# Minibinder design review: 6,7-dimethyl-8-ribityllumazine synthase

The target was 6,7-dimethyl-8-ribityllumazine synthase from Pseudomonadota.

Target sequence: MSQSTSILPPHSLPENLLPDGKKIAYVQAGWHREIVEQSQFAFTDHLLDQGVSRDQIAVFDVPGSLEIPLQCKLLANSGDFALIVAAGLIVDGGIYRHDFVASTVLDSMMSVQLETTVPILSVVLTPHHYSGDQAHHDFFFEHFKYKGEEAGRACLQTLENIYRMKQAV

Starting binder sequence: SYASFEDDENGASYFAMIPKKEDRTEDDIVNEAIEAAREVAKEEGYEINPEVETYDSSDGKGLFVAIKMEPV

In silico complex, binder last:
């Protein structure tokens, strides 16, 4: 078995995927920052590799995952961003309460997206079991790198889909 | 080792972080992950995608394996 790269050659970013100087926003929660920010690094690296310039990517820090939806709404309403990615790690301090926090954050992100028509992609992970030991830390450290790169691909695909919709009759 | 099965709008995937050991090759590690992923896929109604992605962990002590799945 071998490592693989993206199986689709990335299209060069057409000039119109980021119209009117709009940028891409990355919102990251502060809890478990060492792990969560791996997704931002991998996302940014992927976009740079695909021809997005660094000044087209803006990173925003929020204290925790519950602050993500409001930050996304403020960014979406600013008119400055063509797409938002939100990243966080919502761990269980008690099984059923974790589910309510996770659902609230994700549902609110969807509501903002639909209200504003600015895409919001999720890198908000909600594992049921997180012990915080070194093995869990190491797994999620690498897992967030993977999710960040995946979000980079999804970001460009979403922008392309919206561009194509605007071209359709 | 630790593993996760995820099913979302991007499809289903199995992820595992498996420690490297002197008596196991990377192929041994990948085969272990594939066997585990096949068991999960069978339980969840999927087949694994033969394209397996592997990454060395940042500390060099493990292999992170990602296996995509397709609906049966």
């Amino acid at each position: 078995m071998s490592q693989s790269t993206s199986i689709l050659p990335p299209h060069s970013l057409p000039e119109n995927l980021l119209p009117d100087g709009k940028k891409i926003a990355y919102v990251q929660a502060g809890w478990h920052r060492e792990i969560v920010e791996q997704s931002q690094f991998a996302f940014t690296d992927h976009l740079l590799d695909q021809g997005v310039s660094r000044d087209q990517i803006a990173v925003f820090d929020v204290p925790g995952s519950l602050e993500i939806p409001l930050q996304c709404k403020l960014l979406a309403n600013s008119g400055d961003f063509a797409l938002i990615v939100a990243a966080g790690l919502i761990v269980d301090g008690g099984i059923y309460r974790h589910d309510f926090v996770a659902s609230t954050v994700l549902d609110s992100m969807m509501s903002v997206q639909l209200e504003t028509t600015v895409p919001i992609l999720s890198v908000v992970l909600t594992p049921h079991h997180y012990s915080g030991d070194q093995a869990h830390h190491d797994f999620f450290f690498e897992h967030f790198k993977y999710k960040g790169e995946e979000a980079g691909r999804a970001c460009l695909q979403t922008l392309e889909n919206i561009y194509r919709m605007k071209q359709a009759v | 080792s630790y593993a996760s099965f995820e099913d979302d709008e991007n499809g289903a995937s199995y992820f595992a972080m498996i420690p490297k050991k002197e008596d196991r090759t990377e192929d041994d590690i990948v085969n272990e992950a594939i066997e585990a992923a096949r068991e999960v896929a069978k339980e969840e109604g999927y087949e694994i995608n033969p394209e397996v992605e592997t990454y060395d962990s940042s500390d060099g002590k493990g292999l992170f394996v990602a296996i995509k799945m397709e609906p049966v």

All structures and effects on binding described here were predicted by computation, and none was measured.

Variant 1. The starting binder served as the first template, meaning the best design so far, and received p.Met17Phe. Met17, in the binder's second strand, lay against Asp138, Phe139 and Glu142 on a helical stretch of the target. The mutation was predicted to be very harmful, and no reliable bound arrangement emerged. A rigid ring probably could not fit where the flexible methionine had.

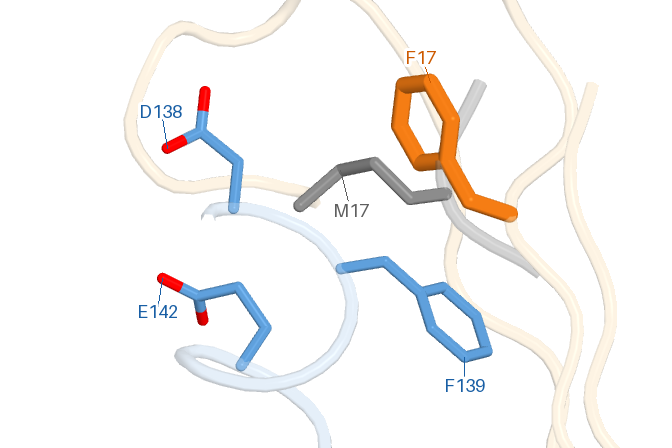
Binder mutation p.Met17Phe beside target Asp138, Phe139 and Glu142, with the old side chain gray, the new one orange and target residues blue. The close-ups each come from a single predicted structure, whose polar contacts are dashed; the text follows the consensus of the predictions, so the two can differ.

Variant 2. The mutations were p.Glu6Lys in the first strand and p.Glu53Leu in the fourth. Glu6 had a hydrogen bond to target His143 and a salt bridge to Lys147, while Glu53 hydrogen-bonded to target Tyr146. The modelled interface deteriorated sharply, leaving the binder's placement uncertain. Lysine may have been repelled by Lys147, and leucine cannot hydrogen-bond through its side chain, but the two effects were not separable.

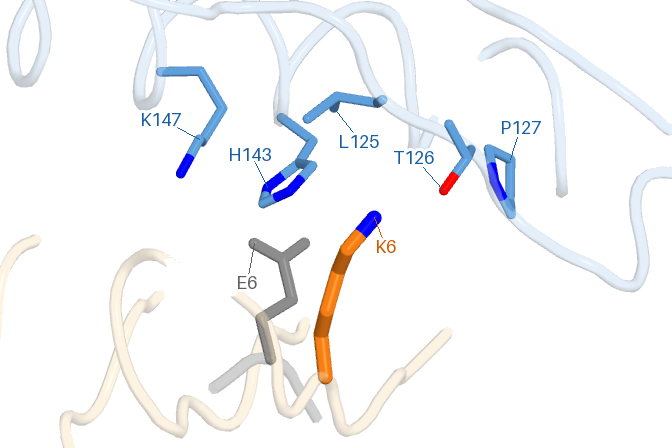
Binder mutation p.Glu6Lys near target Pro127, His143 and Lys147.

Variant 3. Here p.Glu6His replaced the same partner of target His143 and Lys147, and p.Ser57Asn altered a loop residue resting on target Glu142. This variant was far less likely to bind, by the model, which could not position it convincingly. Losing the negative charge beside Lys147 was a plausible cause shared with variant 2, although the larger asparagine might also have crowded Glu142.

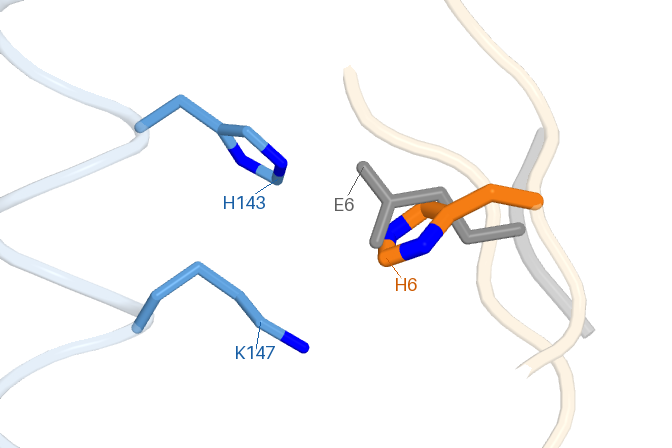
Binder mutation p.Glu6His with target His143 and Lys147.

Variant 4. Two aromatic residues were changed by p.Tyr2Phe and p.Phe15Leu. Tyr2, in the first strand, touched target His136 and Phe139, and Phe15, in the second, contacted target Phe139, His143 and Tyr146. The pair was expected to reduce affinity greatly, and no trustworthy complex was obtained. Leucine may have covered the target's rings too poorly, or the hydroxyl of Tyr2 may have mattered.

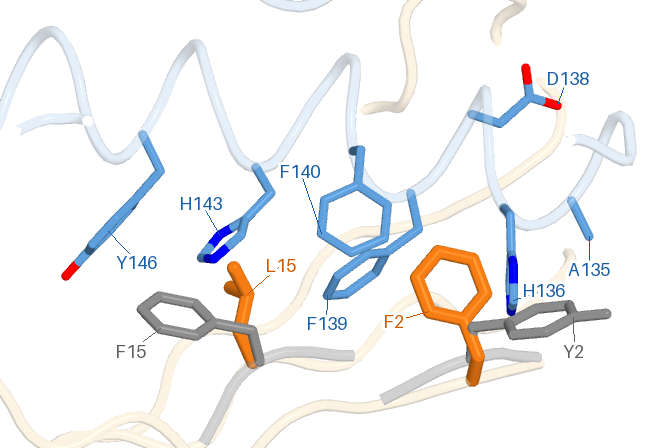
Binder mutations p.Tyr2Phe and p.Phe15Leu, overlaid on the template's pose, with target His136, Phe139, His143 and Tyr146.

Variant 5. The single mutation p.Phe64Tyr added a hydroxyl to a fifth-strand ring that met target Phe139, Glu142, His143 and Tyr146. The variant was predicted to bind better and became the template. Tyr64 kept those contacts and gained a hydrogen bond to His143. This bond probably explained the benefit, since it supplied a polar partner for the histidine without sacrificing aromatic packing.

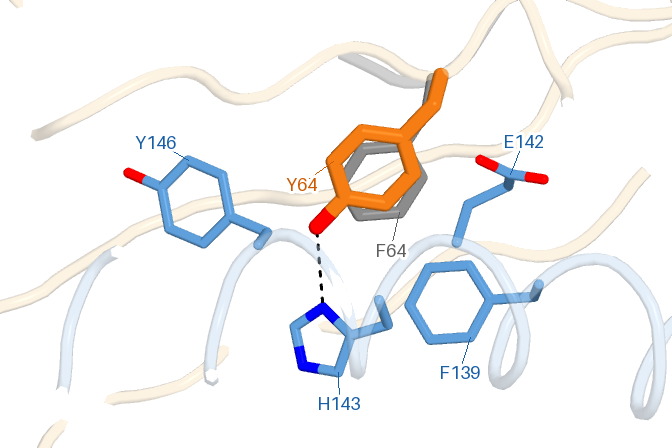
Binder mutation p.Phe64Tyr among target Phe139, Glu142, His143 and Tyr146.

Variant 6. Both p.Glu53Leu and p.Ala66Trp affected neighbors of target Tyr146: Glu53 hydrogen-bonded to it, and Ala66, in the fifth strand, sat against it. Together they were predicted to be severely harmful, with no dependable binding geometry. Tryptophan may have been too bulky for the space alanine occupied, though Leu53 had also been present in variant 2 and remained a suspect.

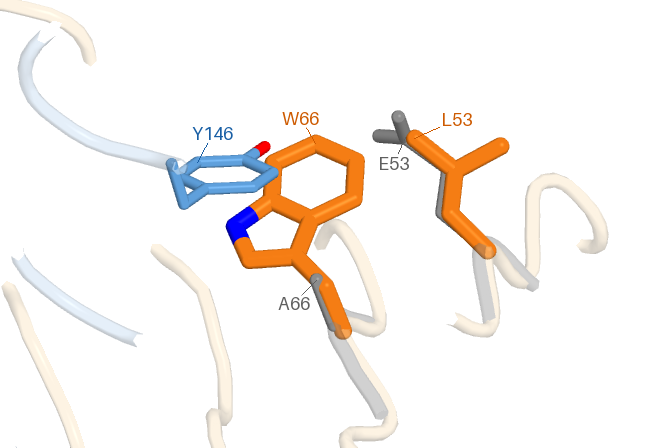
Binder mutations p.Ala66Trp and p.Glu53Leu, superimposed on the template's pose, beside target Tyr146.

Variant 7. This variant combined p.Ser4Glu with p.Ser58Thr. Ser4, in the first strand, touched target Phe139, while the loop residue Ser58 hydrogen-bonded to target Glu142 and Lys145. The modelled interface improved, and both mutations were carried forward. Glu4 reached Phe140 as well as Phe139. Thr58 kept the bonds to Glu142 and leaned on target Phe141, but lacked the Lys145 bond in this prediction. Added nonpolar contact from either side chain could have helped, although the contacts of position 58 with Phe141 and Lys145 came and went between predictions.

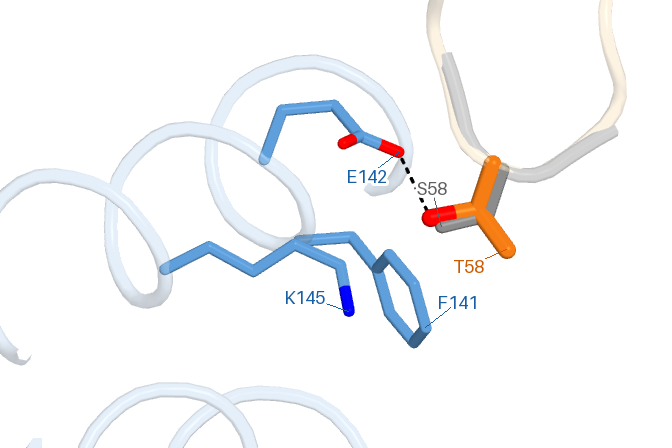
Binder mutation p.Ser58Thr with target Phe141, Glu142 and Lys145.

Variant 8. Next came p.Tyr2Arg and p.Ala66Ile. In the current template, Tyr2 hydrogen-bonded to the backbone of target His129 and nestled against His136, Phe139 and Phe140, while Ala66 touched target Tyr146. Predicted binding was much worse. Arg2 contacted only target Ala135. Ile66 still met Tyr146, but binder Glu53 and Tyr55 lost their hold on that ring. The variant may therefore have suffered both from losing an aromatic anchor and from crowding at Tyr146.

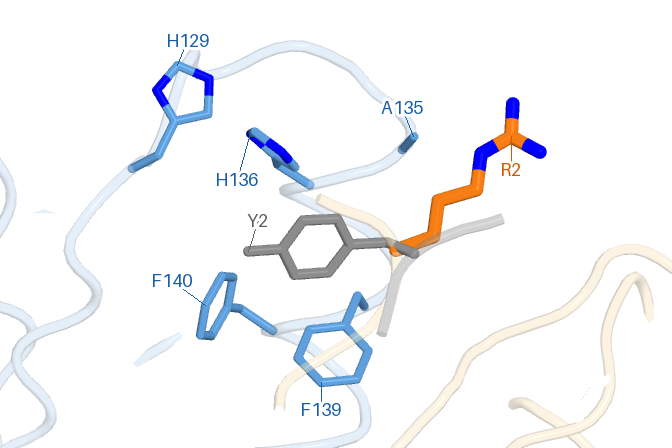
Binder mutation p.Tyr2Arg with target His129, Ala135, His136, Phe139 and Phe140.

Variant 9. The reversion p.Glu4Ser accompanied p.Tyr64Arg. Glu4 had contacted target Phe139 and Phe140, and Tyr64 had met target Phe139, Glu142, His143 and Tyr146, with a hydrogen bond to His143. By the model, binding became much less likely, and the binder could not be placed with confidence. Earlier templates had tolerated Ser4, so the likelier cause was the charged, flexible arginine in a largely aromatic site.

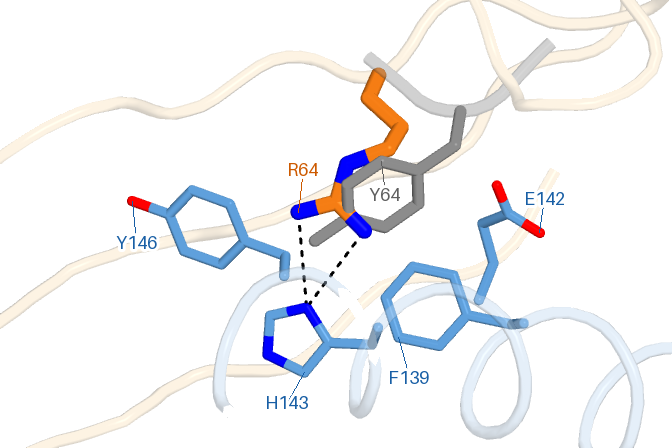
Binder mutation p.Tyr64Arg among target Phe139, Glu142, His143 and Tyr146.

Variant 10. The mutations were p.Ala16Val, at a second-strand position that only grazed target Phe139, and p.Glu53Gln, at a residue that touched and hydrogen-bonded to target Tyr146. They were predicted to be harmless but offered no clear gain, so the template was kept. Val16 remained marginal to the interface and Gln53 preserved the hydrogen bond, suggesting that position 53 did not need a charge.

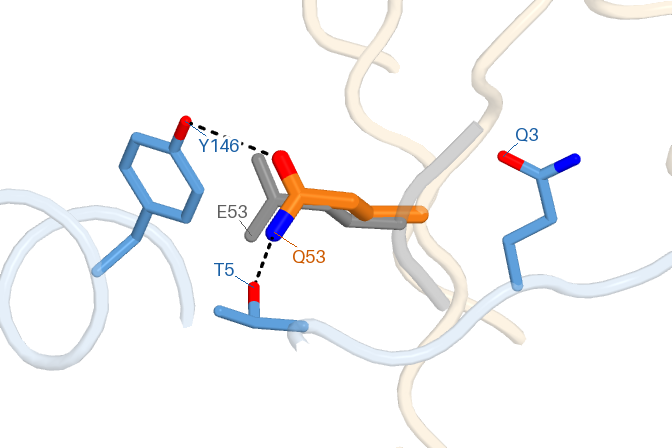
Binder mutation p.Glu53Gln with target Gln3, Thr5 and Tyr146.

Variant 11. Here p.Asn10Phe changed a loop residue with no consistent target contact, and p.Tyr55Arg changed a fourth-strand residue lying against target Tyr146. The combination was expected to enhance affinity and became the template. Phe10 reached target Glu150 and Ala154, while Arg55 stayed on Tyr146 and formed a salt bridge with target Glu149. Binder Asp8 also gained a salt bridge to target Lys147, whereas Glu53 lost its bond to Tyr146. Wider coverage of the helix and better charge pairing probably both contributed, but neither mutation was tested alone.

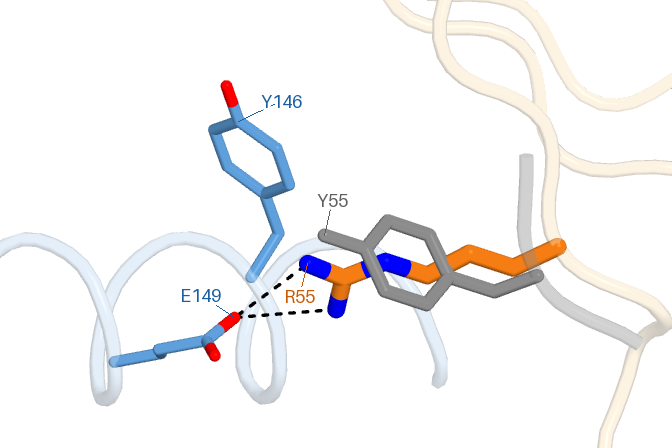
Binder mutation p.Tyr55Arg with target Tyr146 and Glu149.

Variant 12. The mutations p.Glu6Tyr and p.Asp8Lys removed two acidic partners of target Lys147. Glu6 also hydrogen-bonded to target His143, and Asp8, in a loop, sat near the like-charged target Glu150. The modelled interface deteriorated. Tyr6 touched and hydrogen-bonded to His143, and binder Glu53 regained its Tyr146 bond, but Lys8 found no stable partner and binder Phe10 came away from Glu150 and Ala154. Losing the salt bridges and the loop's packing apparently outweighed any relief of repulsion.

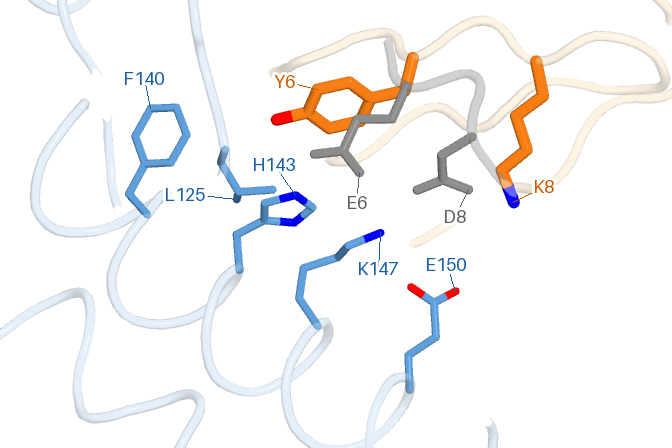
Binder mutations p.Glu6Tyr and p.Asp8Lys near target His143, Lys147 and Glu150.

Variant 13. This variant paired p.Glu53Phe with p.Tyr64Trp. Glu53 now only brushed target Tyr146, while Tyr64 occupied its aromatic site and hydrogen-bonded to target His143. A large reduction in affinity was expected. Phe53 made no lasting contact, and Trp64 kept the packing but not the hydrogen bond. Binder Lys68 gained a bond to Tyr146, yet Arg55 and Ala66 lost contact with that ring, and Glu4 left target Phe140. The bigger indole may have pushed the surfaces apart, though its effect was not isolated.

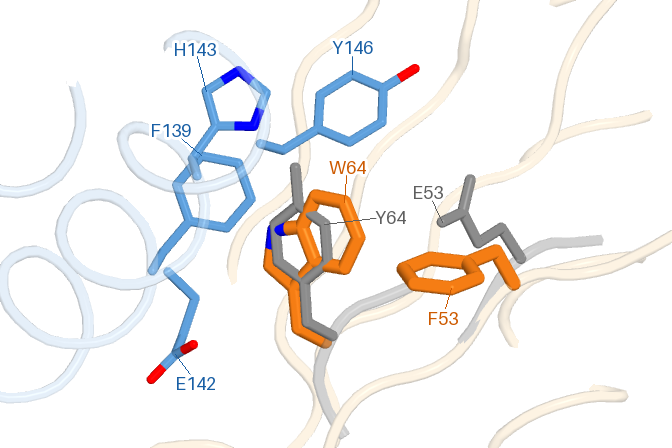
Binder mutations p.Tyr64Trp and p.Glu53Phe with target Phe139, Glu142, His143 and Tyr146.

Variant 14. Two starting residues were restored by p.Phe10Asn and p.Tyr64Phe. Phe10 had covered target Glu150 and Ala154, and Tyr64 had supplied a hydrogen bond to target His143. The variant was predicted to bind worse. Asn10 had no regular contact, Phe64 retained its packing without the bond, and binder Glu4 slipped off target Phe140. This agreed with the value of the hydroxyl in variant 5, but left the share due to Phe10 unresolved.

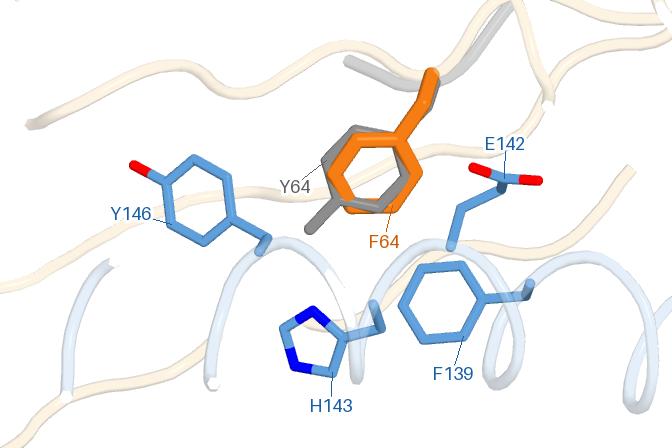
Binder mutation p.Tyr64Phe among target Phe139, Glu142, His143 and Tyr146.

Variant 15. This time p.Tyr64Phe, again removing the hydroxyl bonded to target His143, came with p.Glu4Lys at the residue touching target Phe139 and Phe140. The pair was predicted to be strongly harmful. Both new side chains kept their predecessors' packing, and only the His143 bond disappeared. The larger setback than in variant 14 hinted that a positive charge at position 4 was unfavorable, but the contacts did not show why.

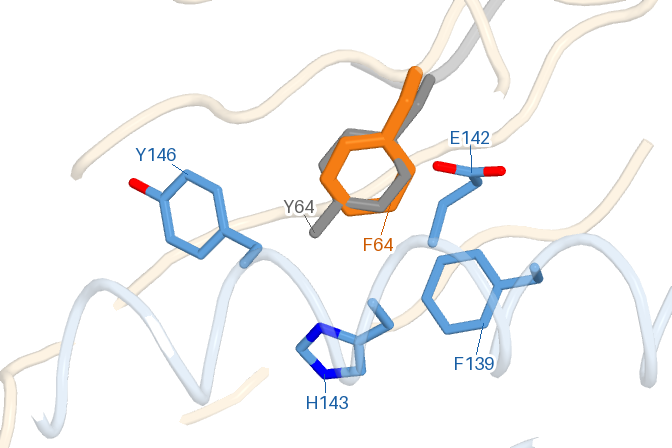
Binder mutation p.Tyr64Phe next to target Phe139, Glu142, His143 and Tyr146.

Variant 16. The lone mutation p.Thr54Ser trimmed a fourth-strand residue with no persistent target contact. The variant was about as likely to bind as the template, by the model, and was not adopted. Ser54 also stayed clear of the target, which probably explained the tolerance, although neighboring Arg55 lost its packing against target Tyr146.

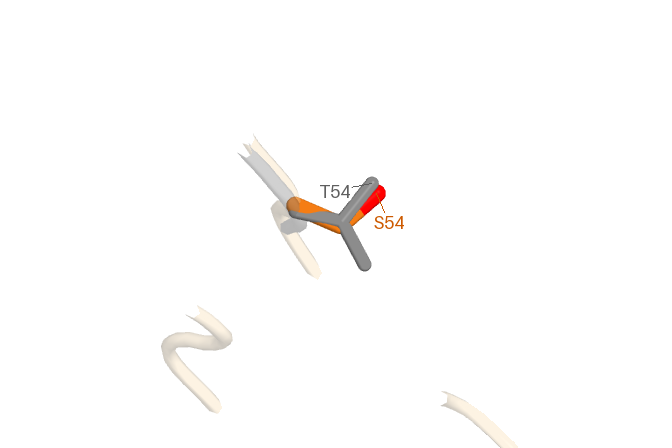
Binder mutation p.Thr54Ser, with no target residue close enough to be drawn.

Variant 17. Adjacent second-strand residues were changed by p.Phe15Met and p.Ala16Tyr. Phe15 spanned target Phe139, His143 and Tyr146, whereas Ala16 scarcely reached Phe139. The modelled interface deteriorated greatly. Met15 no longer touched Tyr146, and Tyr16 added no real contact. New interactions of binder Lys68 with target Tyr146 and Glu150, and of Glu6 with His143, did not compensate. As in variant 4, position 15 may have needed its ring, though the bulky Tyr16 could also have strained the binder's fold.

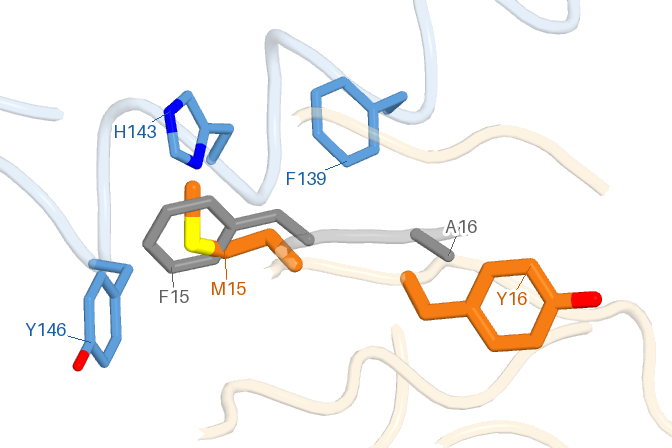
Binder mutations p.Phe15Met and p.Ala16Tyr with target Phe139, His143 and Tyr146.

Variant 18. The mutation p.Ala16Leu, at the fringe of target Phe139, was combined with p.Arg55Phe, at the residue that lay on target Tyr146 and paired with Glu149. The result was less likely to bind, by the model. Leu16 remained peripheral, and Phe55 kept the Tyr146 contact but could not form the salt bridge, while binder Glu53 recovered its bond to Tyr146. The lost charge pair was the most evident explanation, although an effect of Leu16 was not excluded.

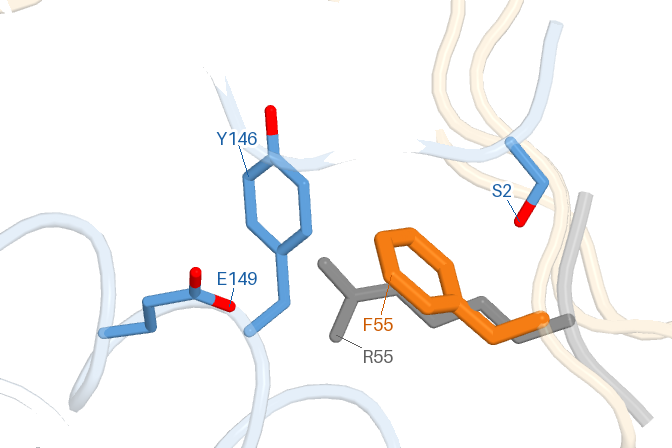
Binder mutation p.Arg55Phe with target Ser2, Tyr146 and Glu149.

The best design overall was variant 11, carrying p.Ser4Glu, p.Asn10Phe, p.Tyr55Arg, p.Ser58Thr and p.Phe64Tyr. It was predicted to bind far better than the starting binder, and its interface was modelled with confidence.

Final binder sequence: SYAEFEDDEFGASYFAMIPKKEDRTEDDIVNEAIEAAREVAKEEGYEINPEVETRDSTDGKGLYVAIKMEPV

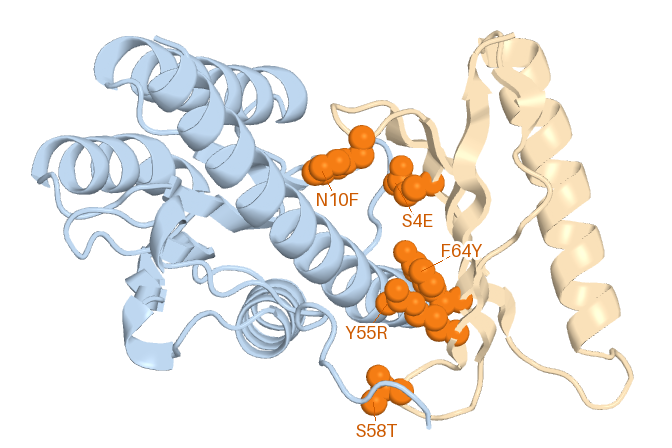
The whole final complex, with the target pale blue, the binder pale orange and the side chains that differ from the start as orange spheres.

Against this target, the predictions favored a binder sheet fitted closely over the helical face bearing Phe139, Glu142, His143 and Tyr146. The best-supported choices, each tested alone, were tyrosine at binder position 64, for packing plus a hydrogen bond to target His143, and flexible methionine rather than phenylalanine at 17. Paired mutations pointed to keeping the aromatic Tyr2 and Phe15 and a small residue at 66.

Around that core, the predictions favored acidic binder residues at 6 and 8 facing target Lys147, arginine at 55 facing target Glu149, and phenylalanine at 10 reaching target Glu150 and Ala154. Binder Glu4 and Thr58 were favored as a pair, while conservative changes at 16, 53 and 54 made little difference. The changes to avoid, by the model, were extra bulk at 17, 64 or 66, loss of the rings at 2 or 15, and positive charge at 2, 4, 6, 8 or 64, though most of these were seen only alongside a second mutation.